Q: The target is a DUF1883 domain-containing protein from Actinomycetes: MDHLYFNLGSVAGGACFEVELRGSAARVCLMDDDEYQAYLDGDAYEYYGGFYDFSPVELEVPYDGYWYLVIDSNGRRVKVRVAQIFDD

The starting nanobody, numbered sequentially like the target, is: QWQLVESGGGLVQAGGSLRLSCTASGFTISSAGMGWYRQTAGNEREWVAFIRRSGSTHYADSVKGRFTISRDNAKNTVYLQMNSLKPEDTAVYYCAAFIPGSPYPSWGQGTPVTVSS

Structure prediction before any mutation:
């Protein structure tokens, strides 16, 4: 079972990211570093986001932290671009 | 349809305290991460405090030690206790809910806080 991830790094609360999905719908999840480690360990974890069958998707980071964006298309091929949004 | 309603804002002297409340209707706050944000005219909204569904709390450096976020699930209400207020804390304060599965947070209409010197 594969997942794609992006290390967003240190990110201020309120920061927004645009996620472009091509090829498949996917589960798109923001996780801070503690929750990402829990996810990797198979422990209970908390995330923001969900399943998206449209693109682009905008996601907002809820608080300051070190964040990851995890994408799971259940083994289907998906191409993903992630970019931080600042203004119009 | 859900709503968030903030209250408790007002005018207070520097060094004073206020408690903001944010009451949800249409959903149960125990299912959401809840946060406080603030905005001054001409500036981007700034994160202040956040409480996870698990109960763990996070604070911006500028308010750490002075502000406390808490929730009362029975009242479906989130609070921001603001102590040792400074003029720089003057802003409109917004509550937001980050609900799993929702693509966007839900926002309240805001409650203004003015801290005079």
């Amino acid at each position: 079972m594969d997942h794609l991830y992006f290390n967003l790094g240190s990110v201020a609360g309120g920061a927004c990211f645009e996620v472009e999905l091509r090829g498949s719908a996917a589960r798109v999840c923001l996780m801070d570093d503690d929750e990402y480690q829990a996810y990797l360990d198979g422990d209970a974890y908390e995330y923001y986001g969900g399943f998206y069958d449209f693109s682009p998707v905008e996601l907002e980071v809820p608080y300051d932290g070190y964040w990851y964006l995890v994408i799971d298309s259940n083994g289907r091929r998906v191409k993903v671009r992630v970019a931080q949004i600042f203004d119009d | 349809q859900w709503q968030l309603v903030e209250s408790g804002g007002g005018l207070v002297q520097a060094g004073g305290s206020l408690r903001l409340s944010c009451t949800a209707s249409g959903f149960t706050i125990s299912s959401a991460g809840m946060g406080w944000y603030r905005q001054t005219a001409g500036n981007e909204r700034e994160w202040v405090a956040f409480i996870r569904r698990s109960g763990s709390t996070h604070y911006a450096d500028s308010v750490k030690g002075r502000f406390t976020i808490s929730r009362d699930n029975a009242k479906n209400t989130v609070y921001l206790q603001m102590n040792s207020l400074k003029p720089e804390d003057t802003a409109v304060y917004y509550c937001a809910a980050f609900i799993p599965g929702s693509p966007y947070p839900s926002w309240g209409q805001g409650t203004p806080v003015t801290v005079s010197s």

All structures and binding effects here are computed predictions, not measurements.

Binder Phe50, in CDR2, rests against target Tyr48, Pro62 and Tyr63. Does binding survive F50W intact?

A: No, predicted binding weakens sharply, and no reliable bound arrangement emerges. Tryptophan is still aromatic, but its double ring may be too large for this spot.

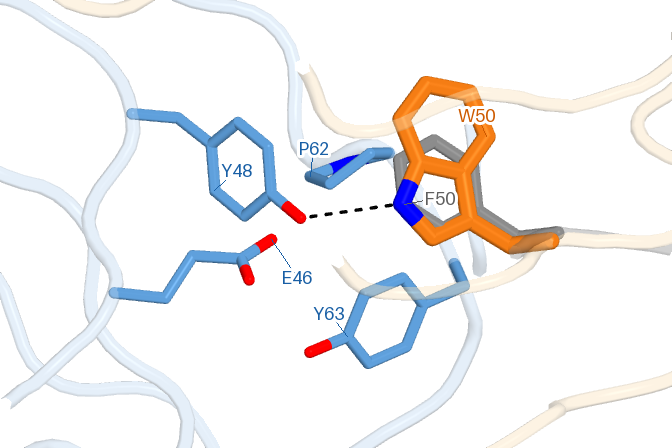
F50W, with the old side chain gray, the new one orange, and target Glu46, Tyr48, Pro62 and Tyr63 blue. Only one of the repeated predictions is pictured each time, with dashes for its possible hydrogen bonds; the discussion ignores those that don't recur across predictions.

Q: What's the verdict on F50N, at the same position?

A: Unfavorable: much weaker predicted binding, with the nanobody's placement uncertain. Small, polar asparagine probably cannot replace a phenyl ring against the target's tyrosine and proline rings.

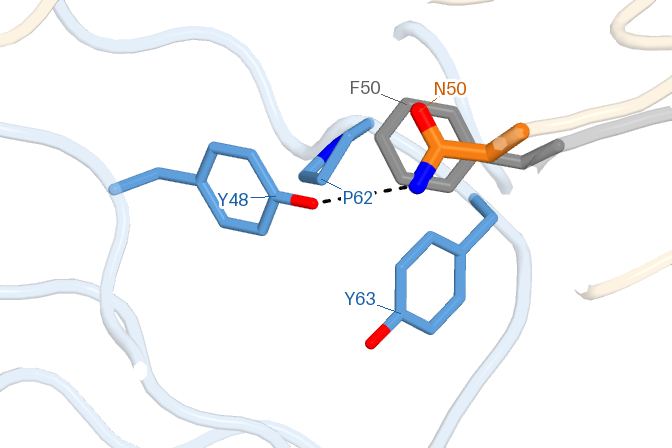
F50N beside target Tyr48, Pro62 and Tyr63.

Q: Binder Phe98, in CDR3, lies against target Tyr48, Glu60 and Pro62. Is F98K bad news for binding?

A: Yes, modelled binding suffers, and the complex is poorly defined. Lysine could in principle pair with Glu60, but losing the aromatic packing seems to matter more.

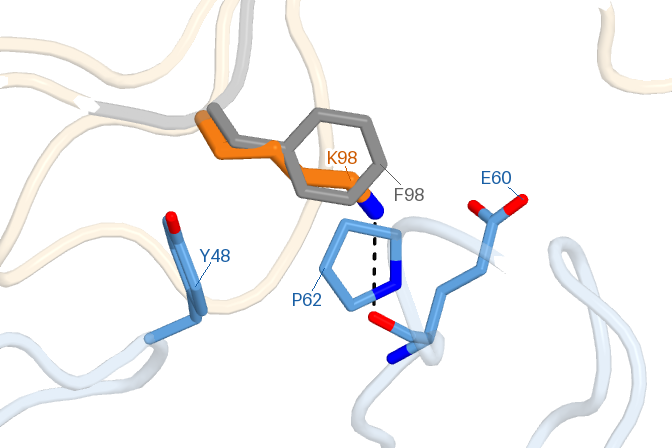
F98K beside target Tyr48, Glu60 and Pro62.

Q: F50W+F98M+P105R changes both those phenylalanines and CDR3's Pro105, which grazes target Glu60. Is binding enhanced?

A: No, it is predicted to be greatly diminished, with no dependable docking. F50W alone does similar harm, so the other changes' effects are unclear.

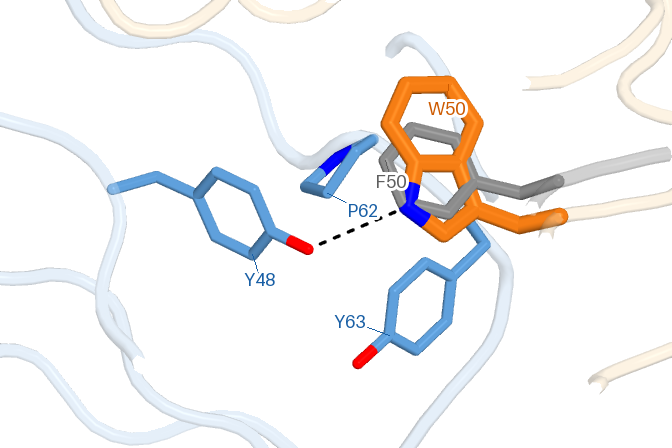
The variant's F50W change, with target Tyr48, Pro62 and Tyr63.

Q: Binder Pro103, in CDR3, leans on target Tyr52. Does binding survive P103N?

A: Yes, essentially intact in the prediction. Asparagine also lies against Tyr52, suggesting this contact doesn't require proline's rigid ring. The parent sequence keeps proline.

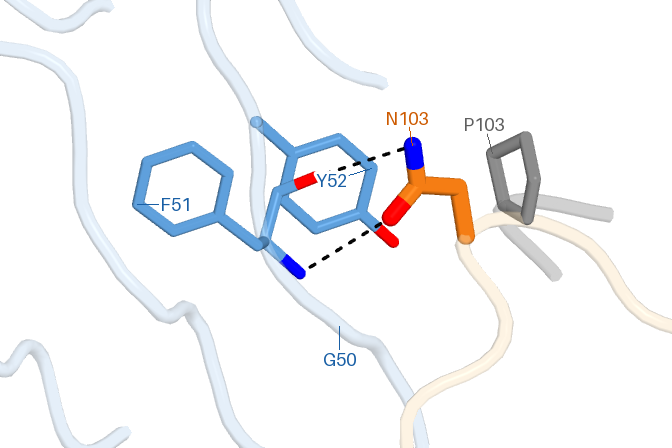
P103N near target Gly50, Phe51 and Tyr52.

Q: Binder Arg52, in CDR2, forms salt bridges with target Asp32 and Glu35, presses against Glu35 and Glu46, and hydrogen-bonds to Tyr63. What's the verdict on R52N+F98V+P105H, which also alters the CDR3 residues near target Glu60?

A: Unfavorable: weaker computed binding, and no trustworthy geometry. Losing a positive charge and an aromatic ring could both hurt, but the changes can't be separated.

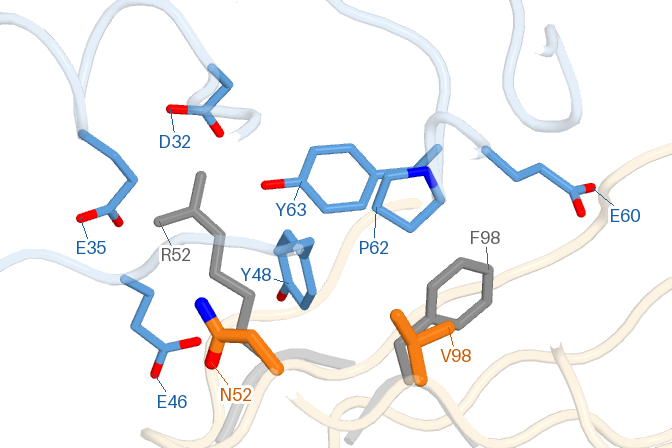
R52N and F98V with target Asp32, Glu35, Glu46, Tyr48, Glu60, Pro62 and Tyr63.

Q: Is F50K, replacing the binder's ring against target Tyr48, Pro62 and Tyr63, bad news?

A: Yes, predicted binding suffers badly, and the binding mode is unresolved. Burying a charge among those rings is probably costly.

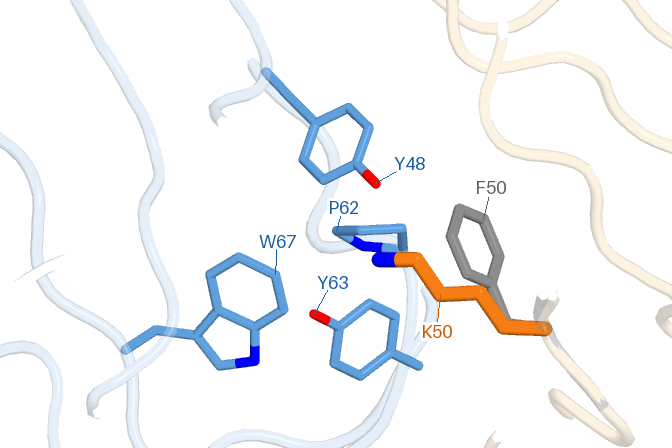
F50K laid onto the parent sequence's pose, with target Tyr48, Pro62, Tyr63 and Trp67.

Q: Binder Ser102, in CDR3, only brushes target Tyr52. Is binding enhanced by S102M?

A: No, the prediction is essentially unaltered, so serine stays. Methionine merely skims target Gly49 and Tyr52, apparently finding no pocket to fill.

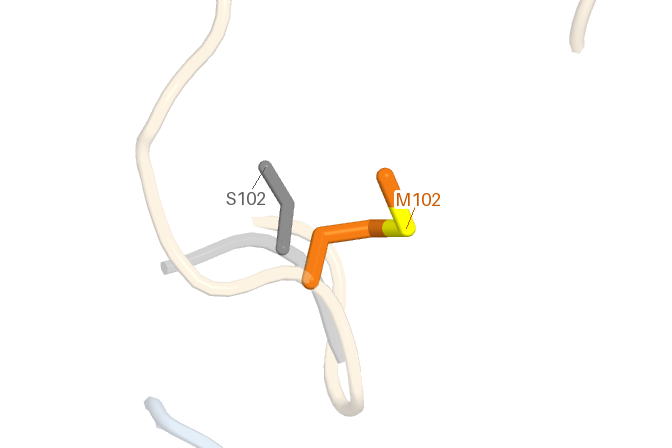
S102M, with no target residue close enough to draw.

Q: R52I+F98Q+P103W alters the binder's salt-bridging arginine, its ring against target Tyr48 and its proline against target Tyr52. Does binding survive intact?

A: No, it is expected to weaken greatly, and no convincing complex forms. Isoleucine cannot pair with acids, glutamine offers less nonpolar surface, and tryptophan adds bulk; any might contribute.

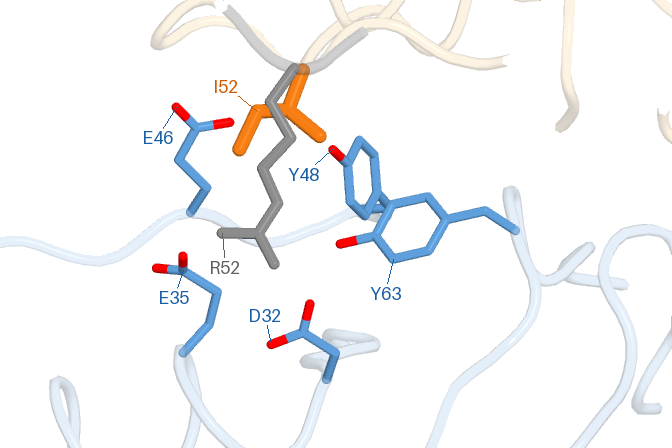
The variant's R52I change, with target Asp32, Glu35, Glu46, Tyr48 and Tyr63.

Q: Binder Arg53, in CDR2, holds target Glu46 through a salt bridge, packing and a backbone hydrogen bond. What's the verdict on F50L+R53F+P103L, which also replaces residues touching the target's tyrosines?

A: Unfavorable: far weaker predicted binding, with no settled placement. Removing the ring at 50 or the charge at 53 could explain it, but neither is isolated.

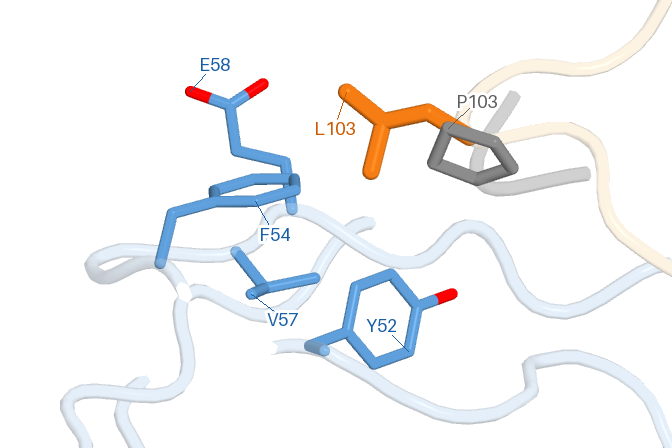
The variant's P103L change laid onto the parent sequence's pose, with target Tyr52, Phe54, Val57 and Glu58.

Q: Binder Gly101, in CDR3, shares a backbone-to-backbone hydrogen bond with target Gly49. Is G101S bad news?

A: No, the prediction is neutral. That bond persists, presumably because it needs no particular side chain. Binder Ser54 also gains a hydrogen bond to target Glu46, without net benefit, so the parent sequence stands.

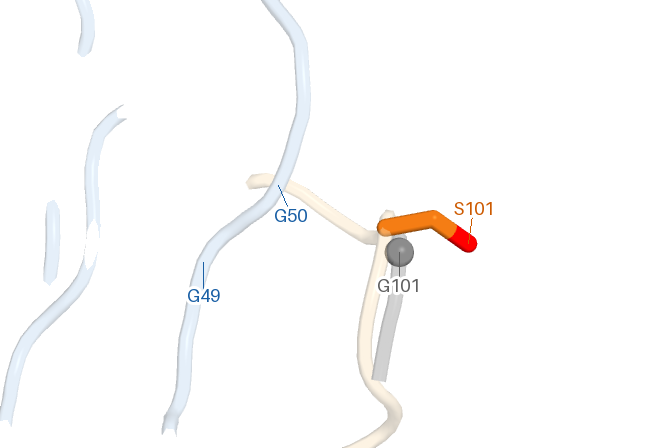
G101S beside target Gly49 and Gly50.

Q: Is binding enhanced by R52K, at the binder arginine that pairs with target Asp32 and Glu35?

A: Yes, predicted binding is enhanced, and this variant becomes the parent sequence. Lysine keeps both salt bridges and the contact with target Glu46, while losing the Glu35 packing and the Tyr63 hydrogen bond. A slimmer cation may suit this acidic patch, though the contacts alone don't explain the gain.

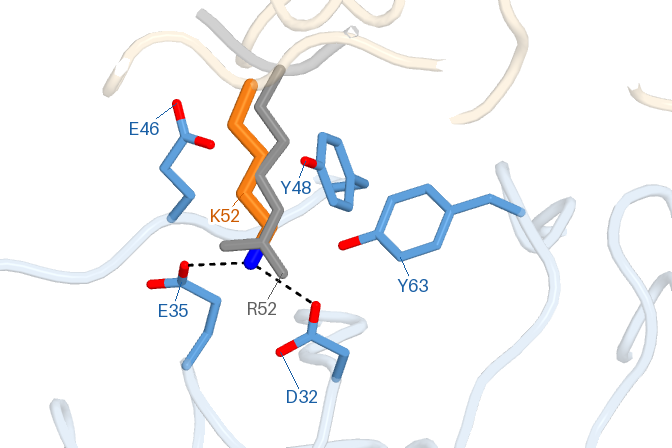
R52K among target Asp32, Glu35, Glu46, Tyr48 and Tyr63.

Q: Binder Phe98 now sits against target Tyr48 and Pro62. Does binding survive F98W?

A: Yes, and it is predicted to improve, so the change joins R52K in the parent sequence. Tryptophan meets the same residues, and its broader ring probably covers them better.

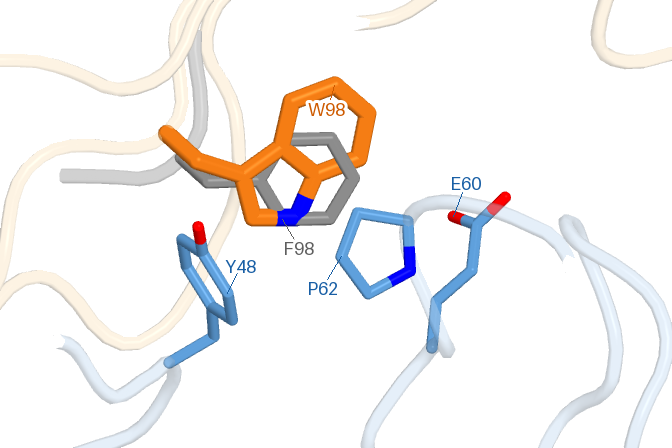
F98W beside target Tyr48, Glu60 and Pro62.

Q: Binder Ser102 now lightly touches target Gly49. What's the verdict on S102Q?

A: Indifferent: no real change in computed binding, and serine remains. Glutamine only grazes target Gly49 and Tyr52, again suggesting a peripheral position.

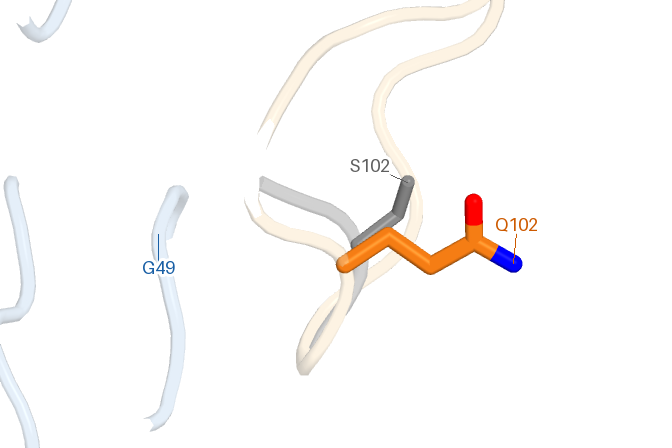
S102Q near target Gly49.

Q: Is W98M, replacing the binder's ring over target Tyr48 and Pro62, bad news?

A: Yes, modelled binding suffers, so tryptophan stays. Methionine reaches both residues, but a thin, flexible chain likely packs less effectively than a broad, rigid ring.

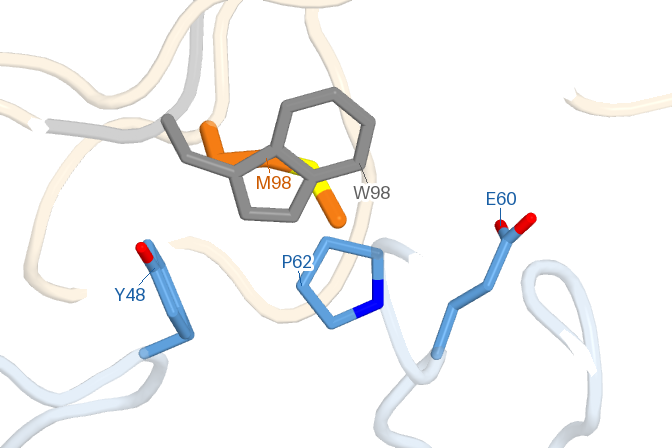
W98M beside target Tyr48, Glu60 and Pro62.

Q: Binder Thr28 in CDR1 and Ile99 in CDR3 make no lasting target contact, while CDR3's Tyr104 just reaches target Glu58. Is binding enhanced by T28A+I99L+Y104L?

A: Yes, enhanced in the prediction, and all three enter the parent sequence. Ala28 and Leu99 still lack steady contacts, but Leu104 settles against target Glu58, Leu59 and Glu60. New hydrogen bonds link binder Ser54 to target Glu46, binder Trp98 to the target's Glu60 backbone, and the binder's Gly101 backbone to target Tyr52. Framework Trp47 loses contact with target Gly13. Leucine at 104 may let CDR3 seat more closely, but no single change can take the credit.

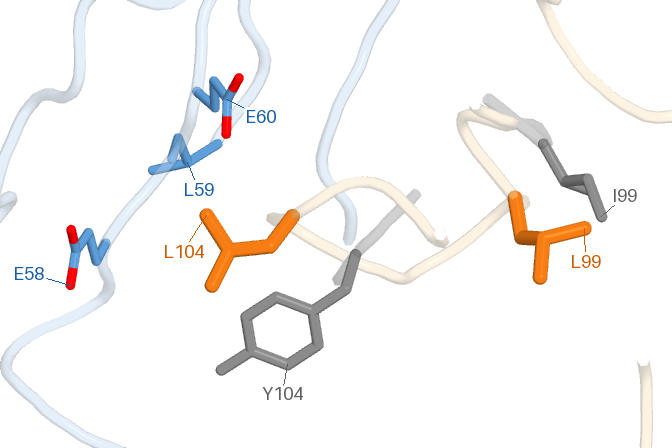
Y104L and I99L with target Glu58, Leu59 and Glu60.

Q: Binder Trp98 now combines its packing on target Tyr48 and Pro62 with that bond to the Glu60 backbone. Does binding survive W98Y intact?

A: No, predicted binding weakens, and the parent sequence keeps tryptophan. Tyrosine retains both packing partners and hydrogen-bonds to Glu60, though no longer to its backbone. The bonds from binder Ser54 to target Glu46 and binder Gly101 to target Tyr52 disappear. Tryptophan's shape may seat the loops better.

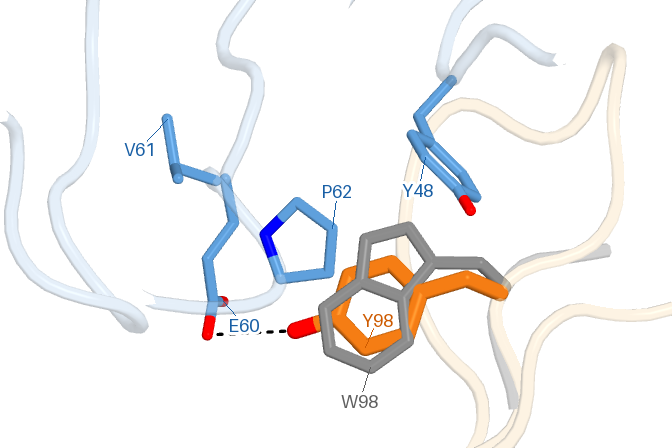
W98Y beside target Tyr48, Glu60, Val61 and Pro62.

Q: Which design comes out best overall?

A: The one carrying T28A+R52K+F98W+I99L+Y104L. It is predicted to bind far better than the start, with moderate confidence in the modelled interface.

Its sequence is: QWQLVESGGGLVQAGGSLRLSCTASGFAISSAGMGWYRQTAGNEREWVAFIKRSGSTHYADSVKGRFTISRDNAKNTVYLQMNSLKPEDTAVYYCAAWLPGSPLPSWGQGTPVTVSS

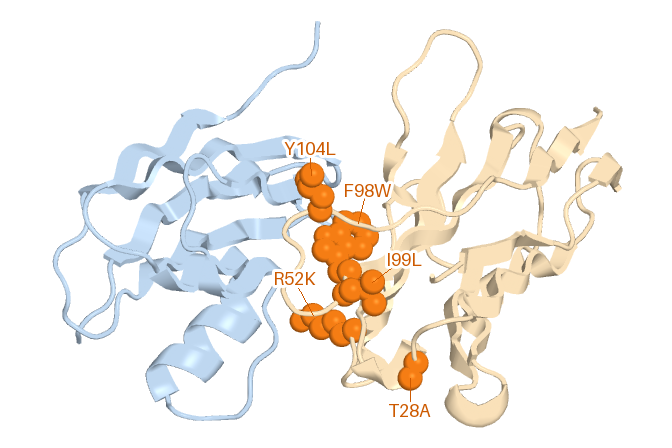
The final complex, target pale blue and binder pale orange, with side chains that differ from the start as orange spheres.

Q: What does this target want from a binder?

A: The predictions favor aromatic rings against the target's Tyr48, Pro62 and Tyr63 patch, sized to each position. Binder position 50 prefers phenylalanine, with tryptophan, asparagine and lysine all far worse. Position 98 prefers tryptophan over phenylalanine, tyrosine or methionine, and lysine is unfavorable there too.

They also favor positive charge facing the target's acids: binder Lys52 for Asp32 and Glu35, and probably Arg53 for Glu46. Variants removing these charges fare worse, though always alongside other changes.

In CDR3, the favored design uses backbone hydrogen bonds from Gly101 and Pro103, and lays nonpolar Pro103, Leu104 and Pro105 along the target strand from Val57 to Glu60. Binder Tyr37, Trp47 and His58 add contacts around target Pro62 to Asp64, but their importance is untested.

Longer side chains at binder position 102 bring no predicted gain. The changes to avoid are replacing Phe50, shrinking Trp98 and, more tentatively, neutralizing the CDR2 charges.